# Side-chain swaps in a minibinder against a primase C-terminal 2 domain protein

The target is a bacterial protein containing a primase C-terminal 2 domain, and the sequence used may represent only one domain of it. The site is a largely helical surface bordered by glycine-rich loops.

Target sequence: MGKYGEVAVKAARYINECGDPRSAWEKASCEVFERGSSSQKKGCPKNAFLGLYGGKGKNATYAQAALAYLKANPNQNITADELWAIIMAGVHKAHNHQMDVVLSLYKEGLI

Starting binder, 88 residues: SNDDDDDEGKYSEDETRAEAAFILRRIAAKQMAAIEAKGRRSPADRAEYAELKGLYAEAMRRIKQSFDKKNGMTFEEFEAKNLERMSN

In silico complex, binder last:
């Protein structure tokens, strides 16, 4: 499990005690990365995470599509990069850990 | 410009759901087309195709939901208007 997958799993487990997904992500990302670092503040994986809990925007669309795809193909053994390629379906856009978030949460049974 | 990190306010919740559904439809259609191109289908291909038809149907259900909410008409009404034009 990559570091952004680890953040996502921790954040999902913190949602109830933190009261909202954004606060949960902040807490989890500061436990995994140095507070204030570029890695801790990275928005693509954060916004993908938030998209699974009512968030909006481009990264939310990718996360929601990926979750629905995974649910329709529950036995598929897939890497985060492979899932990103599927979601992009020929669109040229660099993967920035969005699928690490979705895939880790899915494999842990949290979504 | 900033990276996609700050795009969360770019779409409404409804627009986000709609865009996700269009992505799902595109995935399903592309993967079904790849199976169709084989000419012959194994039992595994047929099972995969059936699952993809289910994914396509779910995507269409979500698109119709979004369409109904956004446009004040059902997707079926919109399709009927397009068919009338194509009939002439």
């Amino acid at each position: 499990m990559g570091k952004y997958g680890e953040v996502a799993v921790k954040a999902a487990r913190y949602i109830n005690e933190c009261g909202d997904p954004r606060s949960a992500w902040e807490k989890a990302s500061c436990e995994v990365f140095e507070r204030g670092s570029s890695s801790q503040k990275k928005g693509c994986p954060k916004n993908a995470f938030l998209g699974l809990y009512g968030g909006k925007g481009k990264n939310a669309t990718y996360a929601q599509a990926a979750l629905a795809y995974l649910k329709a193909n529950p036995n598929q053994n897939i890497t985060a990069d492979e899932l990103w390629a599927i979601i992009m379906a020929g669109v040229h856009k660099a993967h920035n850990h969005q699928m690490d978030v979705v895939l880790s949460l899915y494999k842990e049974g949290l979504i | 410009s900033n990276d996609d990190d700050d795009d969360e306010g770019k779409y409404s919740e409804d627009e986000t759901r709609a865009e996700a559904a269009f992505i799902l439809r595109r995935i399903a259609a592309k993967q079904m087309a790849a199976i169709e191109a084989k000419g012959r289908r194994s039992p595994a291909d047929r099972a995969e195709y059936a699952e993809l038809k289910g994914l396509y149907a779910e995507a269409m259900r979500r698109i119709k939901q979004s369409f109904d909410k956004k446009n004040g008409m059902t997707f079926e009404e919109f399709e009927a208007k397009n068919l009338e034009r194509m009939s002439n």

The binder's first helix lies across target Thr61, Ala65, Ala68, Tyr69 and Ile87, while its acidic N-terminal loop runs beside target Lys58 and Asn59. All structures and outcomes come from computation, and none is an experimental measurement. Each mutant is made from the running best, initially the starting binder, and compared with it.

## 1. p.Leu55Arg

Binder Leu55, in the second helix, only grazes target Ala68, Tyr69 and Ala72. With arginine there, predicted binding is essentially unchanged, and the starting binder stays the running best. Arg55 hydrogen-bonds to target Asn73 and the Ala72 backbone, but such exposed bonds may do little more than replace bonds to water.

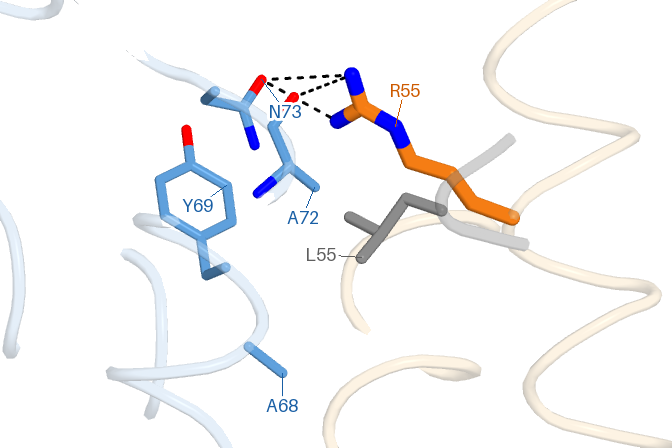
The p.Leu55Arg swap beside target Ala68, Tyr69, Ala72 and Asn73, with the old side chain gray, the new one orange and target residues blue. These views use one predicted model apiece and draw its polar contacts as dashes; the description keeps to bonds found in a majority of the models.

## 2. p.Leu24Ala

Binder Leu24, in the first helix, rests against target Ala68 and Tyr69. The alanine mutant ranks far lower, and no reliable bound arrangement emerges. A methyl group probably cannot fill the space that leucine occupies over this hydrophobic patch.

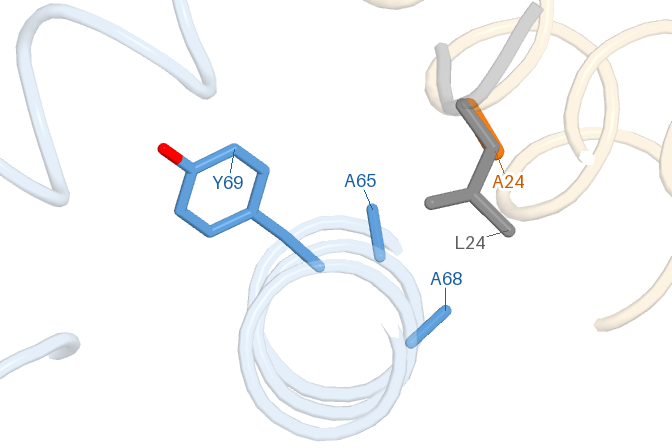
The p.Leu24Ala swap with target Ala65, Ala68 and Tyr69.

## 3. p.Asp5Thr/p.Leu55Arg

Binder Asp5, in the N-terminal loop, has no persistent target contact, and Leu55 skims target Ala68, Tyr69 and Ala72. This mutant is predicted to bind more tightly and becomes the running best.

Arg55 again bonds to target Ala72 and Asn73. Thr5 finds no steady partner, but binder Asp4 now meets target Cys44, and binder Glu8 meets target Lys56. Since Arg55 alone was neutral, the gain seems to need Thr5, alone or in combination, perhaps through repositioning of the loop.

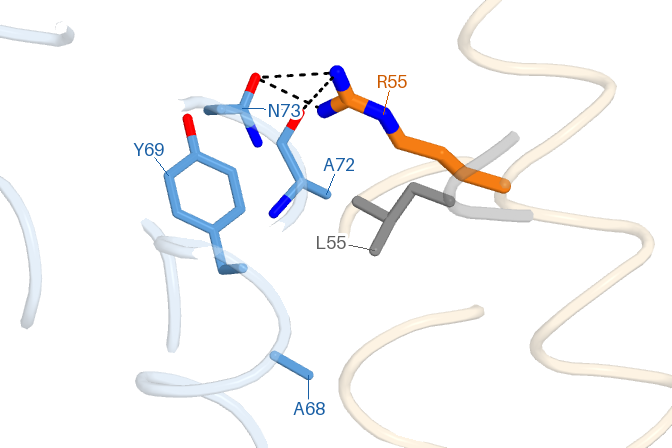
The p.Leu55Arg swap with target Ala68, Tyr69, Ala72 and Asn73.

## 4. p.Asp4Glu/p.Arg55Phe

Binder Asp4 lies against target Cys44 and hydrogen-bonds to its backbone, while Arg55 bonds to target Ala72 and Asn73. Predicted binding is much weaker after these swaps.

Glu4 only brushes target Lys41 and Gly43, and Phe55 settles against target Ala68. The binder shifts, loosening its Asp7 from target Gly57 and Lys58 and its Ile23 from target Thr61. Lost hydrogen bonds at both positions may contribute, but the swaps cannot be judged separately.

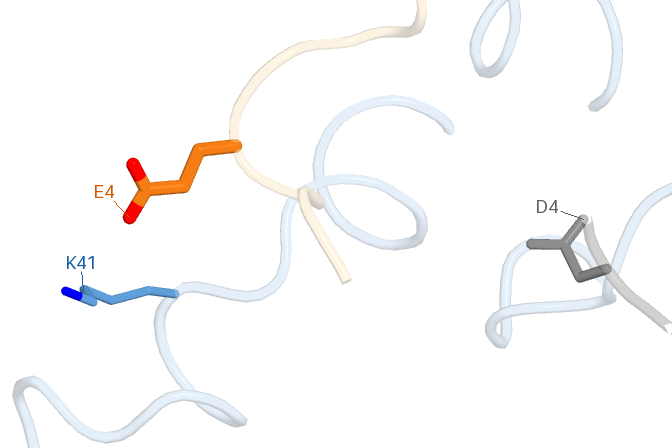
The p.Asp4Glu swap near target Lys41, with the old binder superimposed on the new pose.

## 5. p.Asp4Asn/p.Glu8Gln

Binder Asp4 contacts target Cys44, and Glu8 forms a salt bridge with target Arg22 while touching Lys56. The mutant ranks about level with the running best, which is retained. Asn4 makes slight contact with target Gly43 and Cys44, and Gln8 hydrogen-bonds to Arg22. Amides of matching size apparently suffice, suggesting that these charges are dispensable.

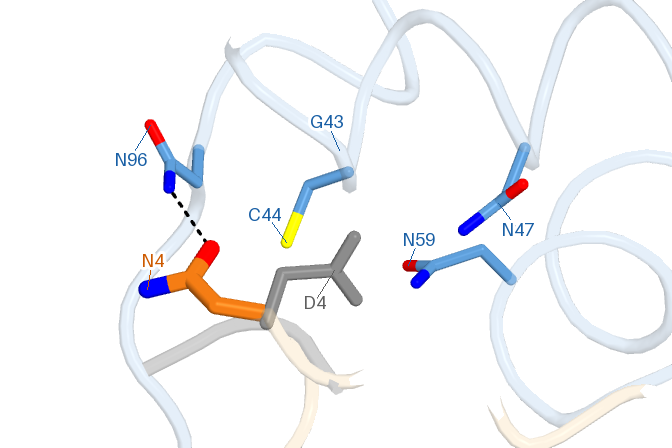
The p.Asp4Asn swap with target Gly43, Cys44, Asn47, Asn59 and Asn96.

## 6. p.Ser12Thr

Binder Ser12, just before the first helix, lightly touches target Lys56. Threonine makes predicted binding stronger, and this mutant becomes the running best.

Thr12 has the same marginal contact. Elsewhere, binder Asp3 replaces Asp4 against target Cys44, the backbone of binder Arg85 bonds to target Lys58, and binder Ile23 leaves target Ile87. The β-branched side chain may restrain the loop, an indirect effect that the contacts cannot confirm.

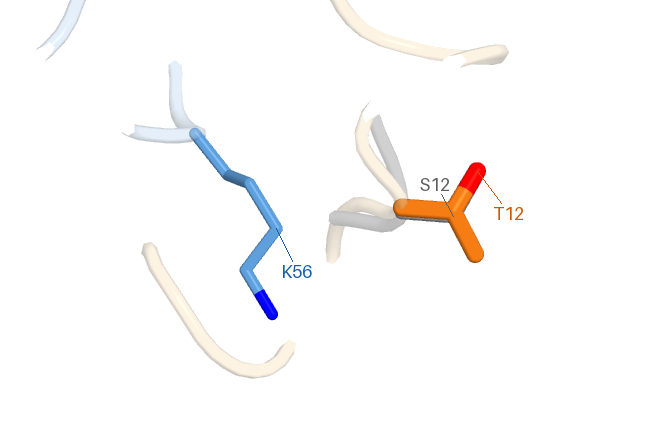
The p.Ser12Thr swap beside target Lys56.

## 7. p.Thr5Asn

Binder Thr5 has no lasting contact with the target. The asparagine mutant is predicted to bind more weakly.

Asn5 also lacks a partner, but the loop rearranges: binder Asp6 takes over from Asp7 at target Gly57 and Lys58, and binder Asp4 loses its bond to the target Gly43 backbone. With threonine favored over both aspartate and asparagine, shape probably matters here more than simple charge removal.

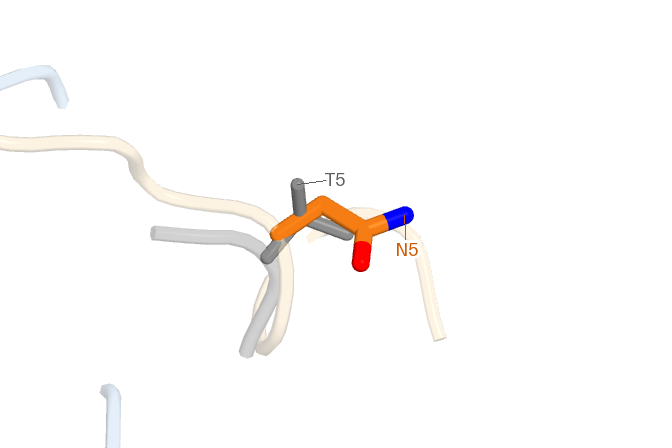
The p.Thr5Asn swap, with no target residue near enough to draw.

## 8. p.Glu13Lys/p.Glu48Arg

Binder Glu13, in the first helix, lies against target Lys56, whereas Glu48, in the second, has no steady partner. Together the swaps rank lower.

Lys13 hydrogen-bonds to the target Gly54 backbone and Arg48 to target Asn73, but the contacts of binder Asp3 with target Cys44 and binder Arg85 with target Lys58 disappear. Added positive charge may suit this lysine-rich site poorly, although neither swap is isolated.

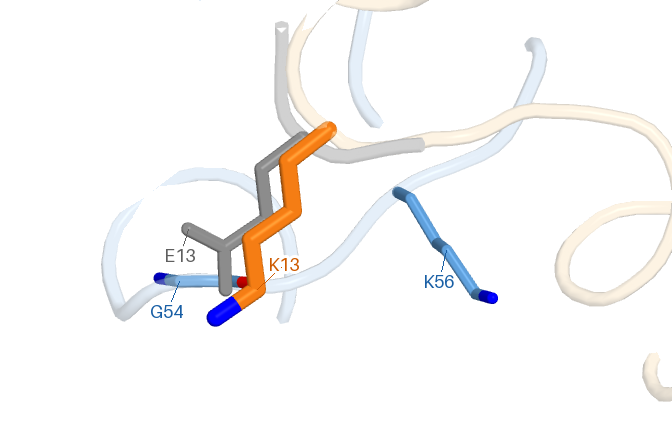
The p.Glu13Lys swap with target Gly54 and Lys56.

## 9. p.Glu13Lys/p.Glu51Arg

Binder Glu13 contacts target Lys56, and Glu51, in the second helix, just reaches target Ala72. Predicted binding hardly changes, so the running best stands.

Lys13 again bonds to target Gly54. Arg51 bonds to target Ala72 and Asn73 as binder Arg55 releases Asn73, and binder Asp4 trades target Gly43 for Lys46 and Asn47. These exchanges may cancel out. The charge change matches that of mutant 8, so net charge alone cannot explain that loss.

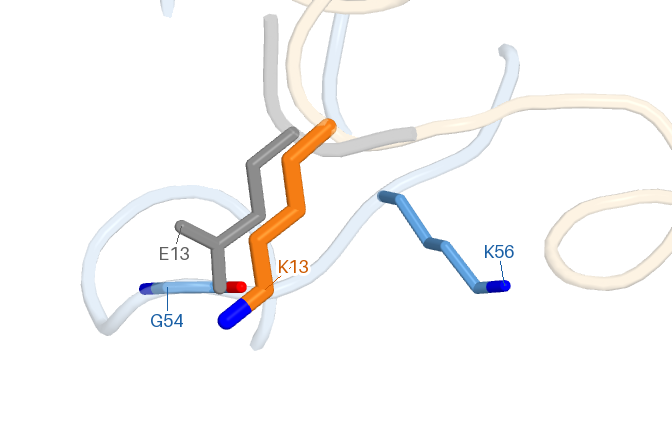
The p.Glu13Lys swap beside target Gly54 and Lys56.

## 10. p.Ile23Met/p.Arg62Phe

Binder Ile23, in the first helix, sits against target Thr61, Tyr62 and Ala65, and Arg62, in the second, grazes target Ala68. The result is weaker predicted binding. Met23 keeps those contacts and adds target Ile87, while Phe62 has no stable partner. Either a more flexible side chain at 23 or an unpartnered ring at 62 could be responsible.

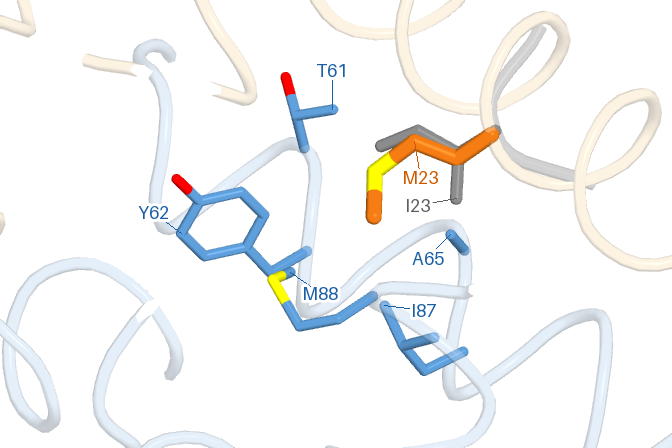
The p.Ile23Met swap among target Thr61, Tyr62, Ala65, Ile87 and Met88.

## 11. p.Glu19Asp

Binder Glu19, in the first helix, leans on target Thr61. The shorter acid ranks about the same and is not carried forward. Asp19 still reaches Thr61, so the extra methylene seems unnecessary. Other contacts are exchanged, with binder Asp6 gaining a salt bridge to target Arg22 and binder Arg85 releasing target Lys58.

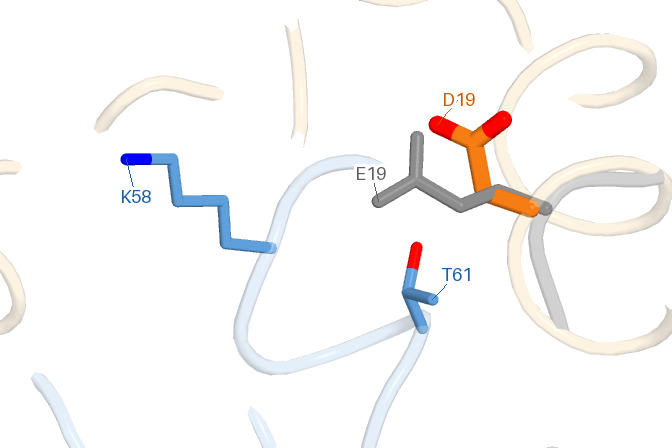
The p.Glu19Asp swap with target Lys58 and Thr61.

## 12. p.Glu13Tyr

Binder Glu13 rests beside target Lys56. With tyrosine, the binder is predicted to bind more weakly. Tyr13 covers target Gly55 and Lys56, but binder Asp7 loses target Gly57 and binder Arg85 loses target Lys58. Because lysine was tolerated in mutant 9, the bulky ring is a likelier cause than the missing acid.

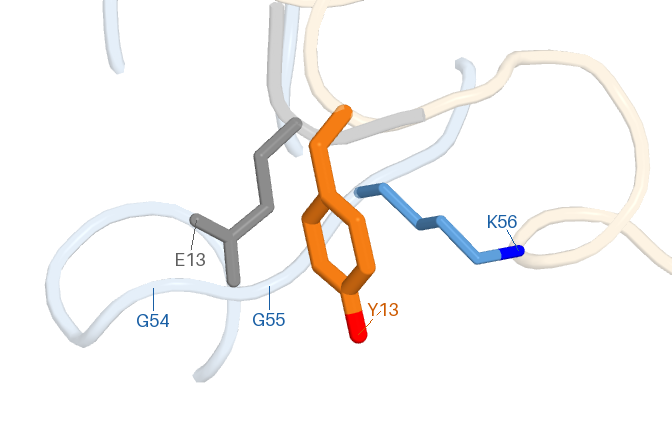
The p.Glu13Tyr swap with target Gly54, Gly55 and Lys56.

## 13. p.Asp4Gln/p.Arg55Asn

Binder Asp4 hydrogen-bonds to the target Gly43 backbone, and Arg55 to target Asn73. This combination ranks lower. Gln4 only skims target Lys42, Gly43, Cys44 and Asn96, and Asn55 makes faint contact with target Ala72 and Asn73. As in mutant 4, a longer residue at 4 accompanies the loss of Arg55, so their effects remain entangled.

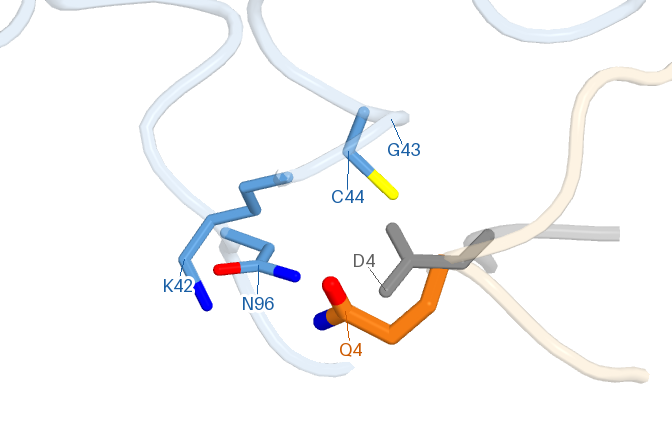
The p.Asp4Gln swap with target Lys42, Gly43, Cys44 and Asn96.

## 14. p.Ile23Met

Binder Ile23 contacts target Thr61, Tyr62 and Ala65. Predicted binding is weaker with methionine as the only swap.

Met23 again reaches target Ile87, but binder Leu24 loses target Ala65, and the bonds from binder Arg55 and Arg85 to target Asn73 and Lys58 disappear. Compact, branched isoleucine probably seats the helix better, and methionine could account for the loss in mutant 10.

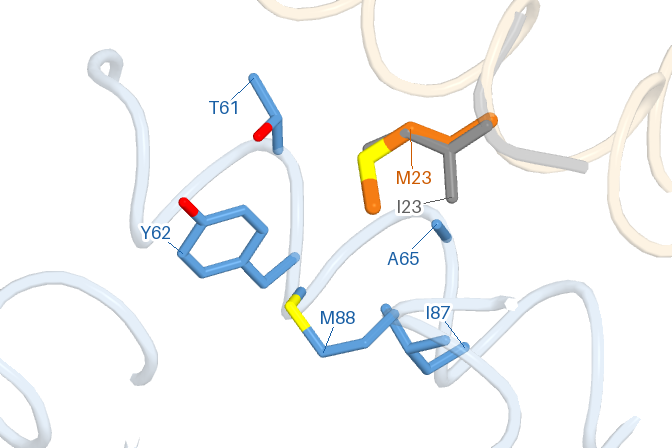
The p.Ile23Met swap with target Thr61, Tyr62, Ala65, Ile87 and Met88.

## 15. p.Arg17Gly

Binder Arg17, in the first helix, makes only glancing contact with target Gln64. The glycine mutant ranks far lower, and its placement on the target cannot be predicted with confidence. So small a contact hardly explains this. More plausibly, glycine's backbone freedom destabilizes the main binding helix.

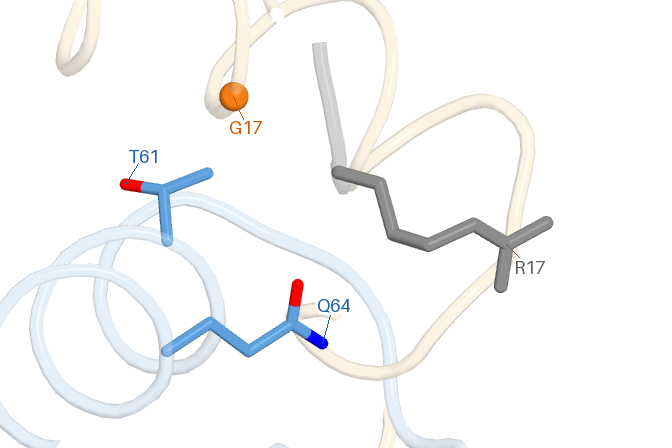
The p.Arg17Gly swap near target Thr61 and Gln64, with the mutant superimposed on the earlier pose.

## 16. p.Asp7Asn/p.Lys30Thr

Binder Asp7 lies along target Gly57 and Lys58, bonding to the Lys58 backbone, and Lys30, in the first helix, touches target Ala89. Predicted binding is comparable, and the running best is kept. Asn7 retains only light contact, while Thr30 still meets Ala89. New contacts from binder Asp6 to target Lys58 and binder Arg26 to the target Ile87 backbone may compensate.

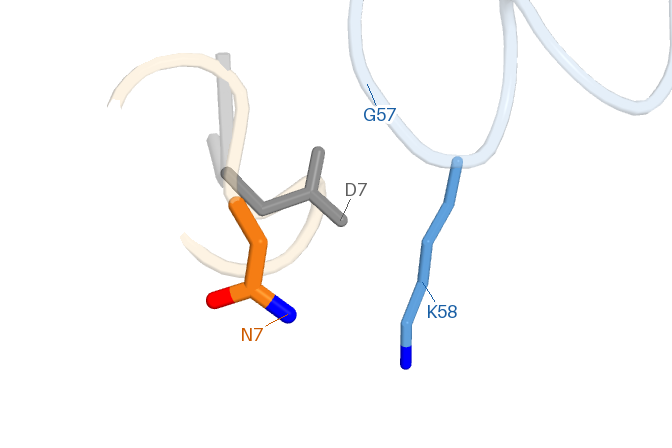
The p.Asp7Asn swap with target Gly57 and Lys58.

## What the target wants from a binder

The best design overall is mutant 6, carrying p.Asp5Thr/p.Ser12Thr/p.Leu55Arg. It ranks far higher than the starting binder, and its interface is predicted with confidence.

Final sequence: SNDDTDDEGKYTEDETRAEAAFILRRIAAKQMAAIEAKGRRSPADRAEYAELKGRYAEAMRRIKQSFDKKNGMTFEEFEAKNLERMSN

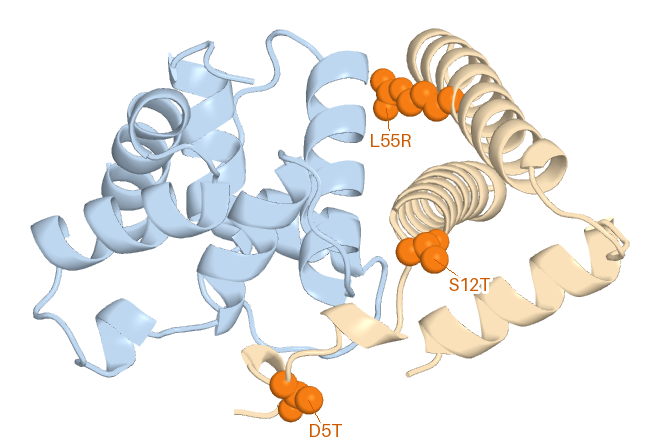
The final complex, with the target pale blue, the binder pale orange and side chains that differ from the start as orange spheres.

The predictions favor an intact first helix with a hydrophobic face: binder Leu24 over target Ala65, Ala68 and Tyr69, and Ile23 against target Thr61, Tyr62 and Ala65. Binder Thr16, Ala20 and Ile27 extend this face but were not varied.

In the N-terminal loop, they favor threonine at binder positions 5 and 12, probably for conformation. Short polar residues serve at 4 and 7, and either glutamate or glutamine at 8 can engage target Arg22. Position 19 accepts either acid. Binder Arg55 supplies a hydrogen bond to target Asn73, though it brings no gain alone.

The predictions argue against alanine at binder position 24, glycine at 17, methionine at 23, tyrosine at 13 and asparagine at 5, and against lengthening residue 4 while replacing Arg55. Extra contacts alone are a poor guide, since several mutants gain them and still rank lower.